Mutating a minibinder against a YicC-like domain-containing protein

The target was a bacterial YicC-like domain-containing protein.

Target sequence: MIKSMTAFARESRTGDFGELTWEIRTVNHRYLEPHIRLPEELRSLDVAVRARLGASLQRGKVDCSLRYAPASGAVGALRINVPFVEQLLKAGHEVGSMIGRGAEPSPFEVLRWPGVIQEQEADLDSLTSAAMELLDEAIATLLDTREREGARLEQMLRDRCERLEESVKRVRVQMPEVLASVRRRLAERLSELRAELDPIRLEQEISLLAAKLDVDEEMDRLEAHVAEVRDVLTRKEPVGRRLDFLMQELNREANTLGSKSADVAVTREAVEMKVLIEQMREQVQNLE

Starting binder sequence: SRIIIALAVFLFQLENIEDILKAVDDDDGDDDIREFLEEIVEQFQKKAQKSFQSIIRILRRSR

This is the structural model for those sequences.
Amino acid sequence: MIKSMTAFARESRTGDFGELTWEIRTVNHRYLEPHIRLPEELRSLDVAVRARLGASLQRGKVDCSLRYAPASGAVGALRINVPFVEQLLKAGHEVGSMIGRGAEPSPFEVLRWPGVIQEQEADLDSLTSAAMELLDEAIATLLDTREREGARLEQMLRDRCERLEESVKRVRVQMPEVLASVRRRLAERLSELRAELDPIRLEQEISLLAAKLDVDEEMDRLEAHVAEVRDVLTRKEPVGRRLDFLMQELNREANTLGSKSADVAVTREAVEMKVLIEQMREQVQNLE
Amino acid sequence: SRIIIALAVFLFQLENIEDILKAVDDDDGDDDIREFLEEIVEQFQKKAQKSFQSIIRILRRSR
């Protein structure tokens, strides 16, 4: 299966809490399949993040990760577990009495004791709000990237459709002269063979050959397929399989034009069409 | 005169093959384009062979 890189977004925000970074990657997939990675401090956000992704995205395999780097000294104050310090000092006094010596520890020895300095319980509501706001920004960036990439691909496909239609027009304009050239070349060959032919028989044979070289149906079908490509591009639903089918149909008509060519100019137009169709087909594969 | 028309068509087909072969030689070496042109030439060669076989069949019937 060819994997399409549909979009990536990264948003960062710095505040009193430190730094938050969201990264979101999407690839084309039949169902919405979110894969959410959250830091331990913010695991409670899983349900809210999943709901927000589900509200914003309809399909795709989504890798969505949040990184949190707490600021060193982000809060200028150390929190002291005062009840624990009181118990620790009380126990230390009791032990000092038992051993007959009551040396007082320095304040920094007490501060180093495990449990005395409490880990900063930063404002969890503020951190959570910032994380969810940043997620909304990351989703908006992701959707904007997908829209810009989709618009660029659509414009390329429309450019190729226009050039295909121009090539069809050139073939239609060329065909009368192509058929006249066939008639002249056959007459030249017949003259070289010193042939005296019944004019009625000659016209019958030329008419039969002209019918075999007629490409009006192929040109009509090519134009119809190009119009259908343009119609499909206006749809809001997934269109990759339909476009792939249309590329195959366009290719078939270009091949038939090449096989019916009796003139280098028409053969060159068939080649031009094949190049355009292949360029379109490559981009259609990226839409999956 | 049926054979003469068949010969003219055969010679026309050979001329068309030569023109296409010249176009292949003039190309910049895009492999996909070259391959497509070579397939066209092969198809025309098959048509020319059928035309030649038709000429031979006509010659065998007439004396």

All structures and binding effects described here came from computation rather than measurement.

The first variant, A23G+L37A, showed a predicted decline in affinity from the starting design, which served as the initial reference. Binder A23 had grazed target V264 and R268, and binder L37 had rested against target V271. The variant could not be placed reliably on the target. Shortening leucine removes nonpolar surface and glycine tends to loosen a helix, so either mutation may have contributed.

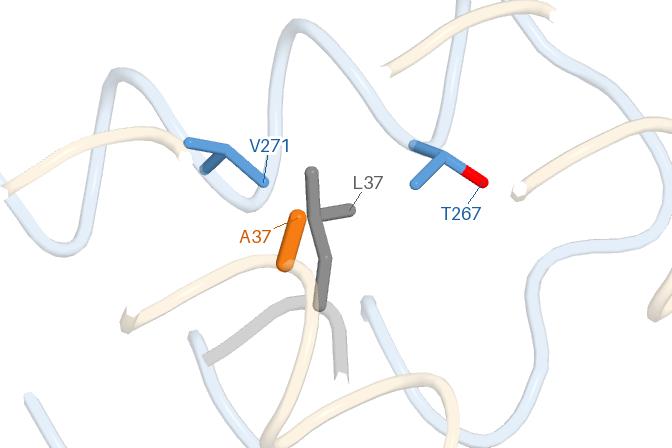
L37A beside target T267 and V271, with the old side chain gray, the new one orange and target residues blue. Dashes in these pictures mark polar contacts in a single prediction; the text follows the consensus of the predictions, so the two can differ.

L11M+F36L was a predicted gain for binding and became the reference. In the binder's first helix, M11 kept the leucine's contact with target R189 and also reached L193. In its second helix, L36 stayed against target V271 and K274 but gave up the ring's contact with A270. Methionine's flexible reach may have helped, although the two mutations were not separated.

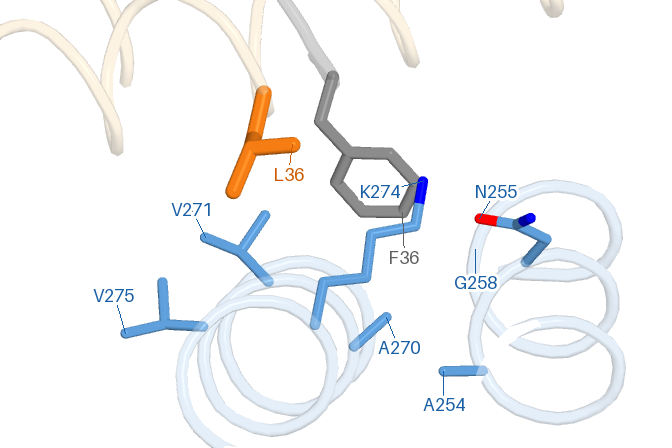
F36L with nearby target residues, including A270, V271 and K274.

For this binder, S1Q+R2G+F12I+K47W was predicted to hinder binding severely. No dependable bound structure emerged. Binder S1 and R2 had been marginal to the interface, whereas F12 had lain against target V182, R185 and A262, and K47 had hydrogen-bonded to the backbone of target S259. Tryptophan probably could not replace that bond, and isoleucine, branched close to the backbone, may have fitted the phenylalanine's site poorly.

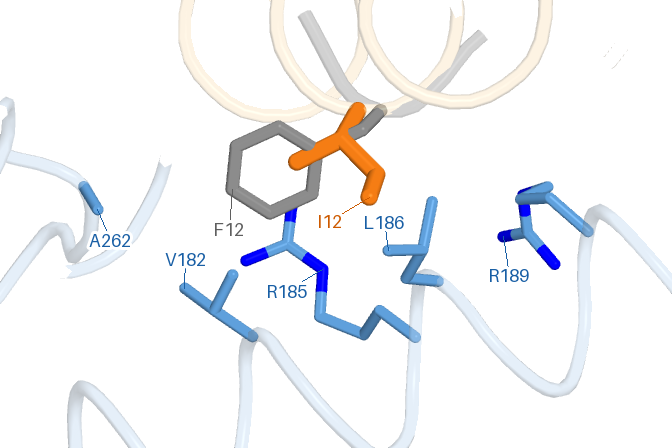
F12I among target V182, R185, L186, R189 and A262.

The next variant was I20Y+Q43H. Relative to the reference, its predicted affinity was sharply lowered. Binder I20 had only brushed target V264 and T267, as had binder Q43 with target G258 and S259. The rigid rings may have lacked room, but with no trustworthy model of the complex this remained a conjecture.

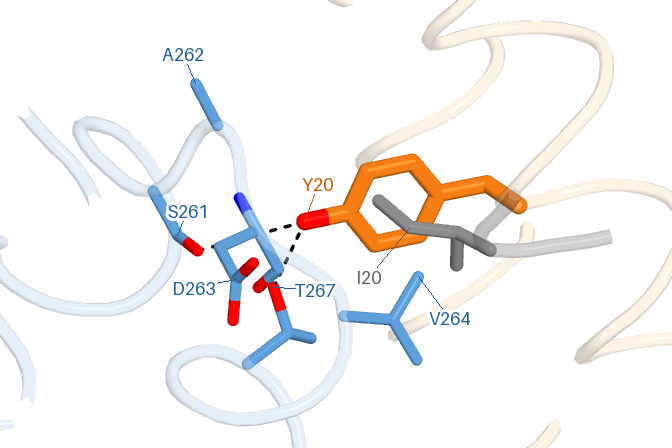
I20Y beside the target stretch from S261 to V264, and T267.

With I5F+L37Y swapped in, the design became a stronger binder in the prediction and took over as the reference. Binder F5 kept a contact with target E205 and exchanged L197 for L190. Binder Y37 retained target V271 and added T267, against which binder I20 now also settled. Both rings plausibly covered more of the target's nonpolar surface.

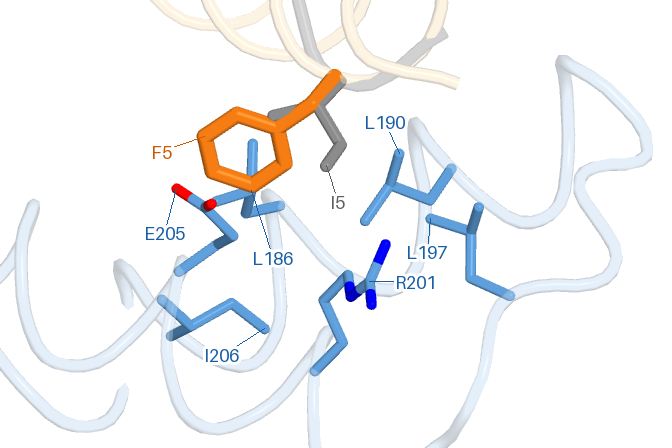
I5F near target L186, L190, L197, R201, E205 and I206.

For I4L+L36M, the predicted affinity showed no real departure from the reference, which was retained. Binder residue 4 moved from target L193 to A195, while M36 added target V275 to the existing contacts with V271 and K274. These sites appeared to tolerate similar nonpolar side chains, and an extra contact did not guarantee an advantage.

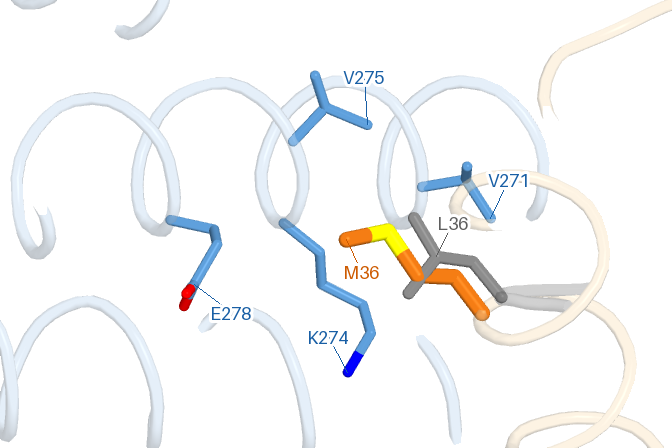
L36M facing target V271, K274, V275 and E278.

F12R+E15Q+E39D+F44A was a large loss for predicted binding. Binder E15 and E39 had formed salt bridges with target R189 and K274, respectively. Binder F12 had contacted target V182 and R185, and F44 had covered target S259 and S261. The variant's position on the target was unresolved. Adding a positive charge at 12 while removing a negative one at 15 probably suited the target's arginines badly, though the other mutations could have shared the blame.

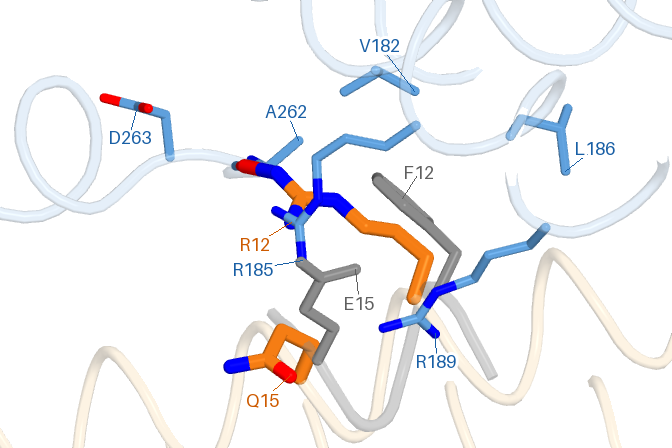
F12R and E15Q near target V182, R185, L186 and R189.

I20Y+A23V+I33E+E39L was expected to hinder binding greatly, and it too lacked a credible bound model. Previously, binder I20 had leaned on target T267, A23 had skimmed V264 and R268, and E39 had paired with K274. I33E put a charge where the binder had lightly met target V271 and V275, an unpromising match. I20Y had now appeared in two poor variants, which cast suspicion on it without isolating it.

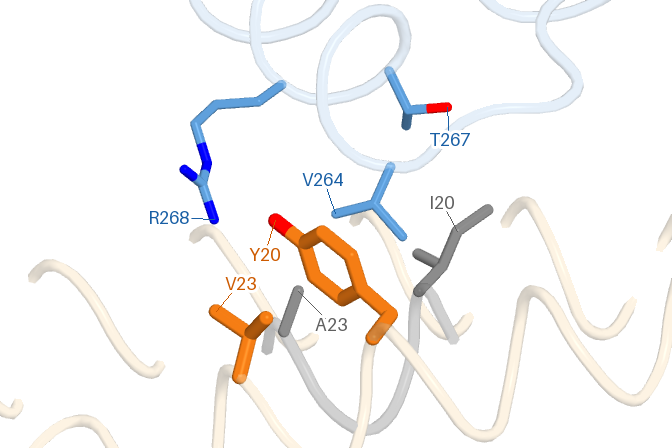
I20Y and A23V beside target V264, T267 and R268.

Next came L7D+V9A+E15G+I40F, for which computed affinity fell far below the reference. Binder F40 extended from target G258 and T267 to N255, A270 and V271, but the whole binder shifted. D7 lost a faint contact with target L193, A9 grazed R189 instead of L186, and G15 could not maintain the salt bridge to R189. Binder F10 and L14 found new partners, while F5, A8 and M11 lost theirs at target E205, L190 and R189. The ring's broader contact apparently did not compensate for the displaced first helix.

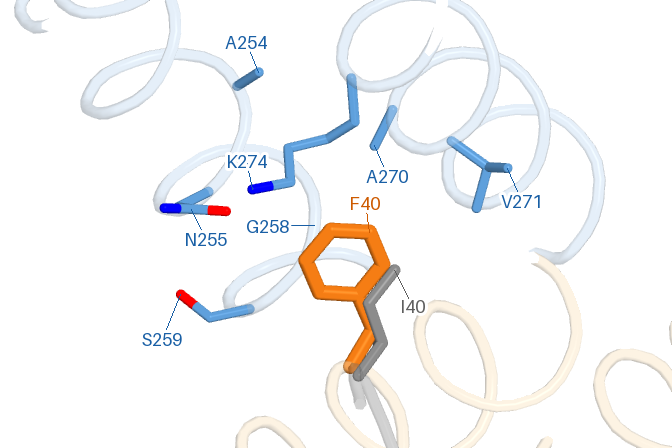
I40F with surrounding target residues, including N255, G258, A270 and V271.

Introducing F12L+N16L+K22D+F44S gave a binder predicted to be stronger, and this became the reference. Binder L12 left target V182 and lay along R185, L186 and R189. L16 traded a hydrogen bond to the backbone of target S261 for packing against A262 and D263, and binder L7 closed on target L193. Residue 22 had no persistent contact before or after, and S44 relinquished target S259 and S261. The first helix may have seated better, and the ring at 44 was dispensable in this combination.

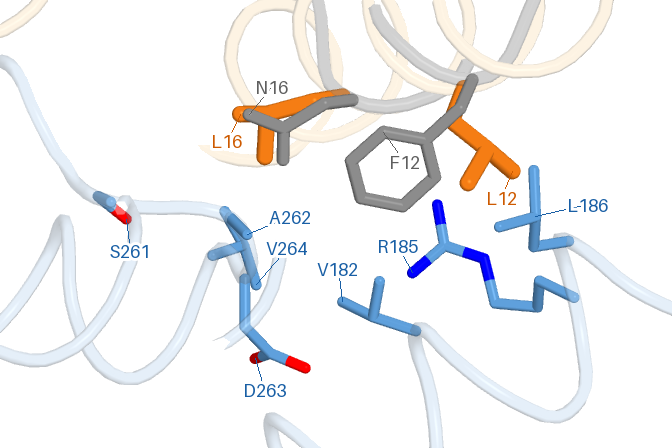
F12L and N16L near target V182, R185, L186 and the stretch from S261 to V264.

L36I+E39N left predicted affinity about level with the reference and was not carried forward. Binder I36 met target V271 and K274 just as leucine had, while N39 lost the salt bridge to K274. That bridge seemed to contribute little, perhaps because water competes well for exposed charges.

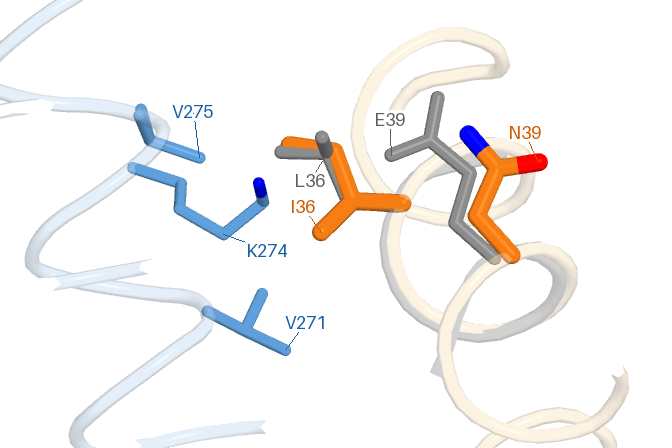
L36I and E39N beside target V271, K274 and V275.

L16E+L36I+E39I+Q43M was a heavy predicted loss for binding. Binder E16 kept target A262 but lost D263, and I39 made no bridge to K274. I36 added target V275 and M43 settled against S259, while binder L7 slipped off target L193. Since L36I and loss of the bridge had just been tolerated, repulsion between binder E16 and target D263 was a reasonable, unproven explanation.

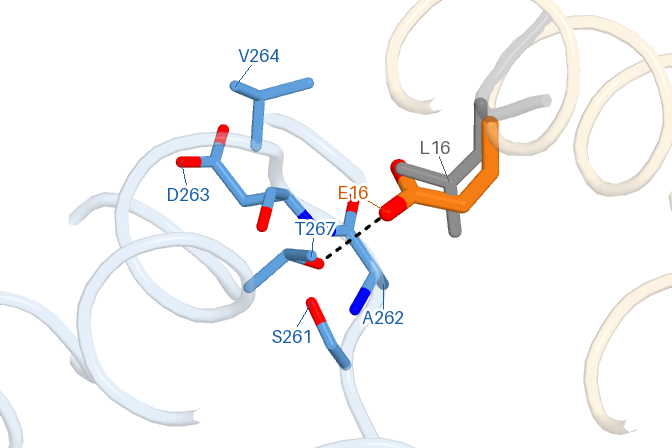
L16E near target S261, A262, D263, V264 and T267.

In this binder, A8Y+L12E strongly hindered predicted binding. Binder Y8 spread from target L190 to R189 and L193, and E12 formed a salt bridge with R185 while losing contact with R189. Binder F5 moved from target L186 to I206, and binder I4 and L7 lost target A195 and L193. The bulky tyrosine may have pried its neighbors away, and glutamate may have been a poor partner for target L186.

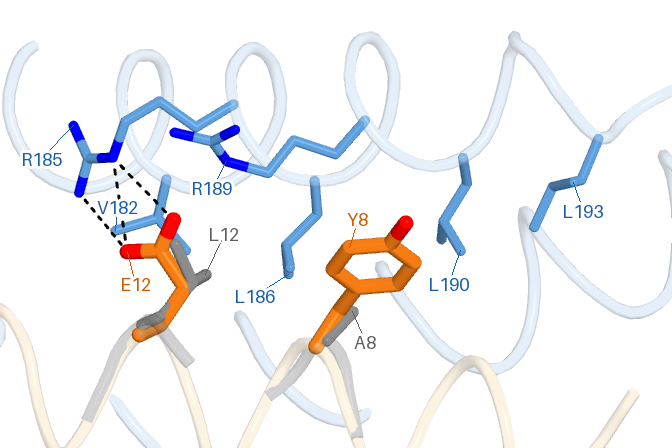
A8Y and L12E among target V182, R185, L186, R189, L190 and L193.

The following variant carried I4A+L7I+D32R+E35R. Its predicted affinity was raised, making it the new reference. Binder D32 and E35 had made no lasting target contacts. Now R32 lay against target V275 and formed salt bridges with E278 and E282, and R35 also paired with E278. Binder A4 only skimmed target L193 and A195, where isoleucine had sat firmly, I7 preserved the contact with L193, and binder D19 gained target V264. Reversing the charges opposite an acidic patch was the likeliest source of the gain, though it was not tested separately.

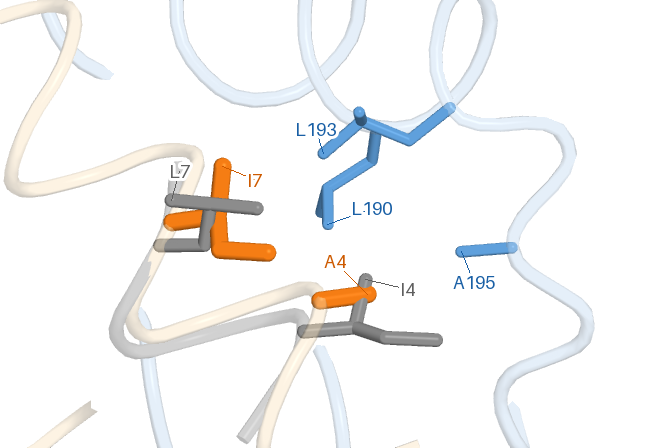
I4A and L7I beside target L190, L193 and A195.

With A8K+A23R, the design was predicted to be a much weaker binder. No convincing complex was obtained. Binder A8 had nestled against target L190, and A23 had sat at the edge of target V264 and R268. Long, positive side chains probably crowded these sites, and each would also have approached a target arginine, R189 or R268.

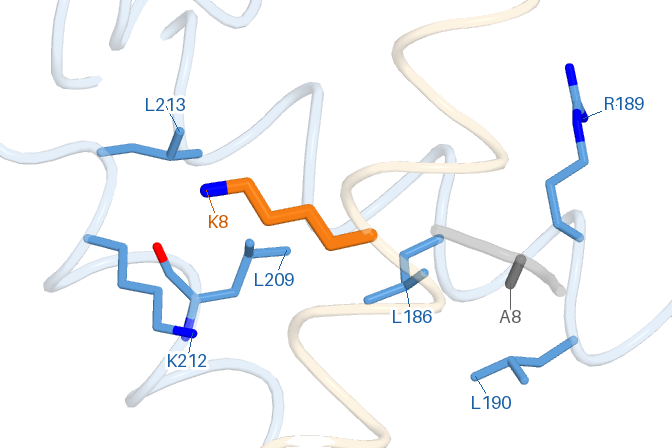
A8K, with the variant laid onto the earlier design's pose, near target L186, R189, L190, L209, K212 and L213.

L12E+E15K+R32K+I33A brought a decline in predicted affinity from the reference. Binder E12 formed salt bridges with target R185 and R189, but K15 forfeited the bridges to those same arginines, and binder F5 lost target L186. K32 kept a bridge to target E282 while losing the one to E278 and the contact with V275. A33 remained peripheral. Moving the acid from 15 to 12 apparently did not make up for losing the leucine and placing lysine near arginines.

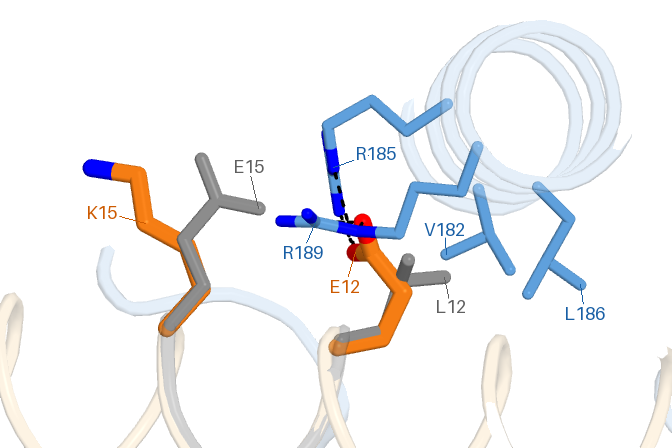
L12E and E15K facing target V182, R185, L186 and R189.

The best design overall was therefore the one made by I4A+L7I+D32R+E35R, which also inherited L11M+F36L, I5F+L37Y and F12L+N16L+K22D+F44S. It was predicted to bind far better than the starting design, with a confidently modelled interface.

Final binder sequence: SRIAFAIAVFMLQLELIEDILDAVDDDDGDDRIRRLYEEIVEQSQKKAQKSFQSIIRILRRSR

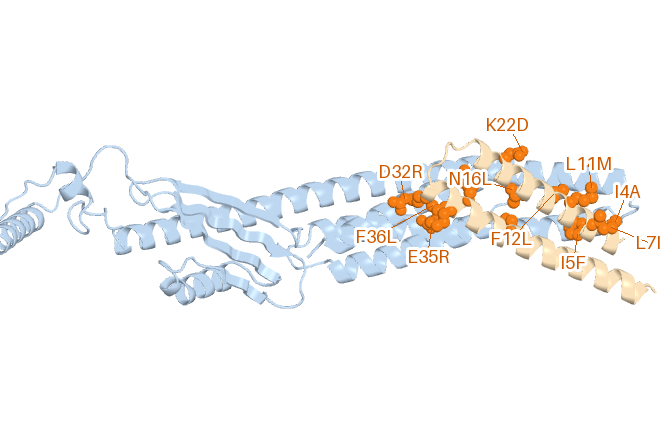
The final complex, with the target pale blue, the binder pale orange and side chains that differ from the start shown as orange spheres.

On the binder's first helix, the predictions favored nonpolar side chains at 5, 7, 11 and 12 against target L186, R189, L190 and L193, with a small alanine at 8 and glutamate at 15 to pair with target R185 and R189. They favored leucine at 16 against target A262 and D263, and isoleucine at 20 against T267. On the second helix, they favored arginines at 32 and 35 opposite target E278 and E282, an aliphatic residue at 36 and tyrosine at 37 over V271, isoleucine at 40 against T267, and lysine at 47 for the backbone of S259. The salt bridge from binder E39 appeared optional.

The predictions disfavored variants with larger side chains at binder positions 8, 20 or 23, a charge at 12, an acid at 16, or no acid at 15. Because mutations were always made in combination, these preferences were inferences about each position rather than isolated effects.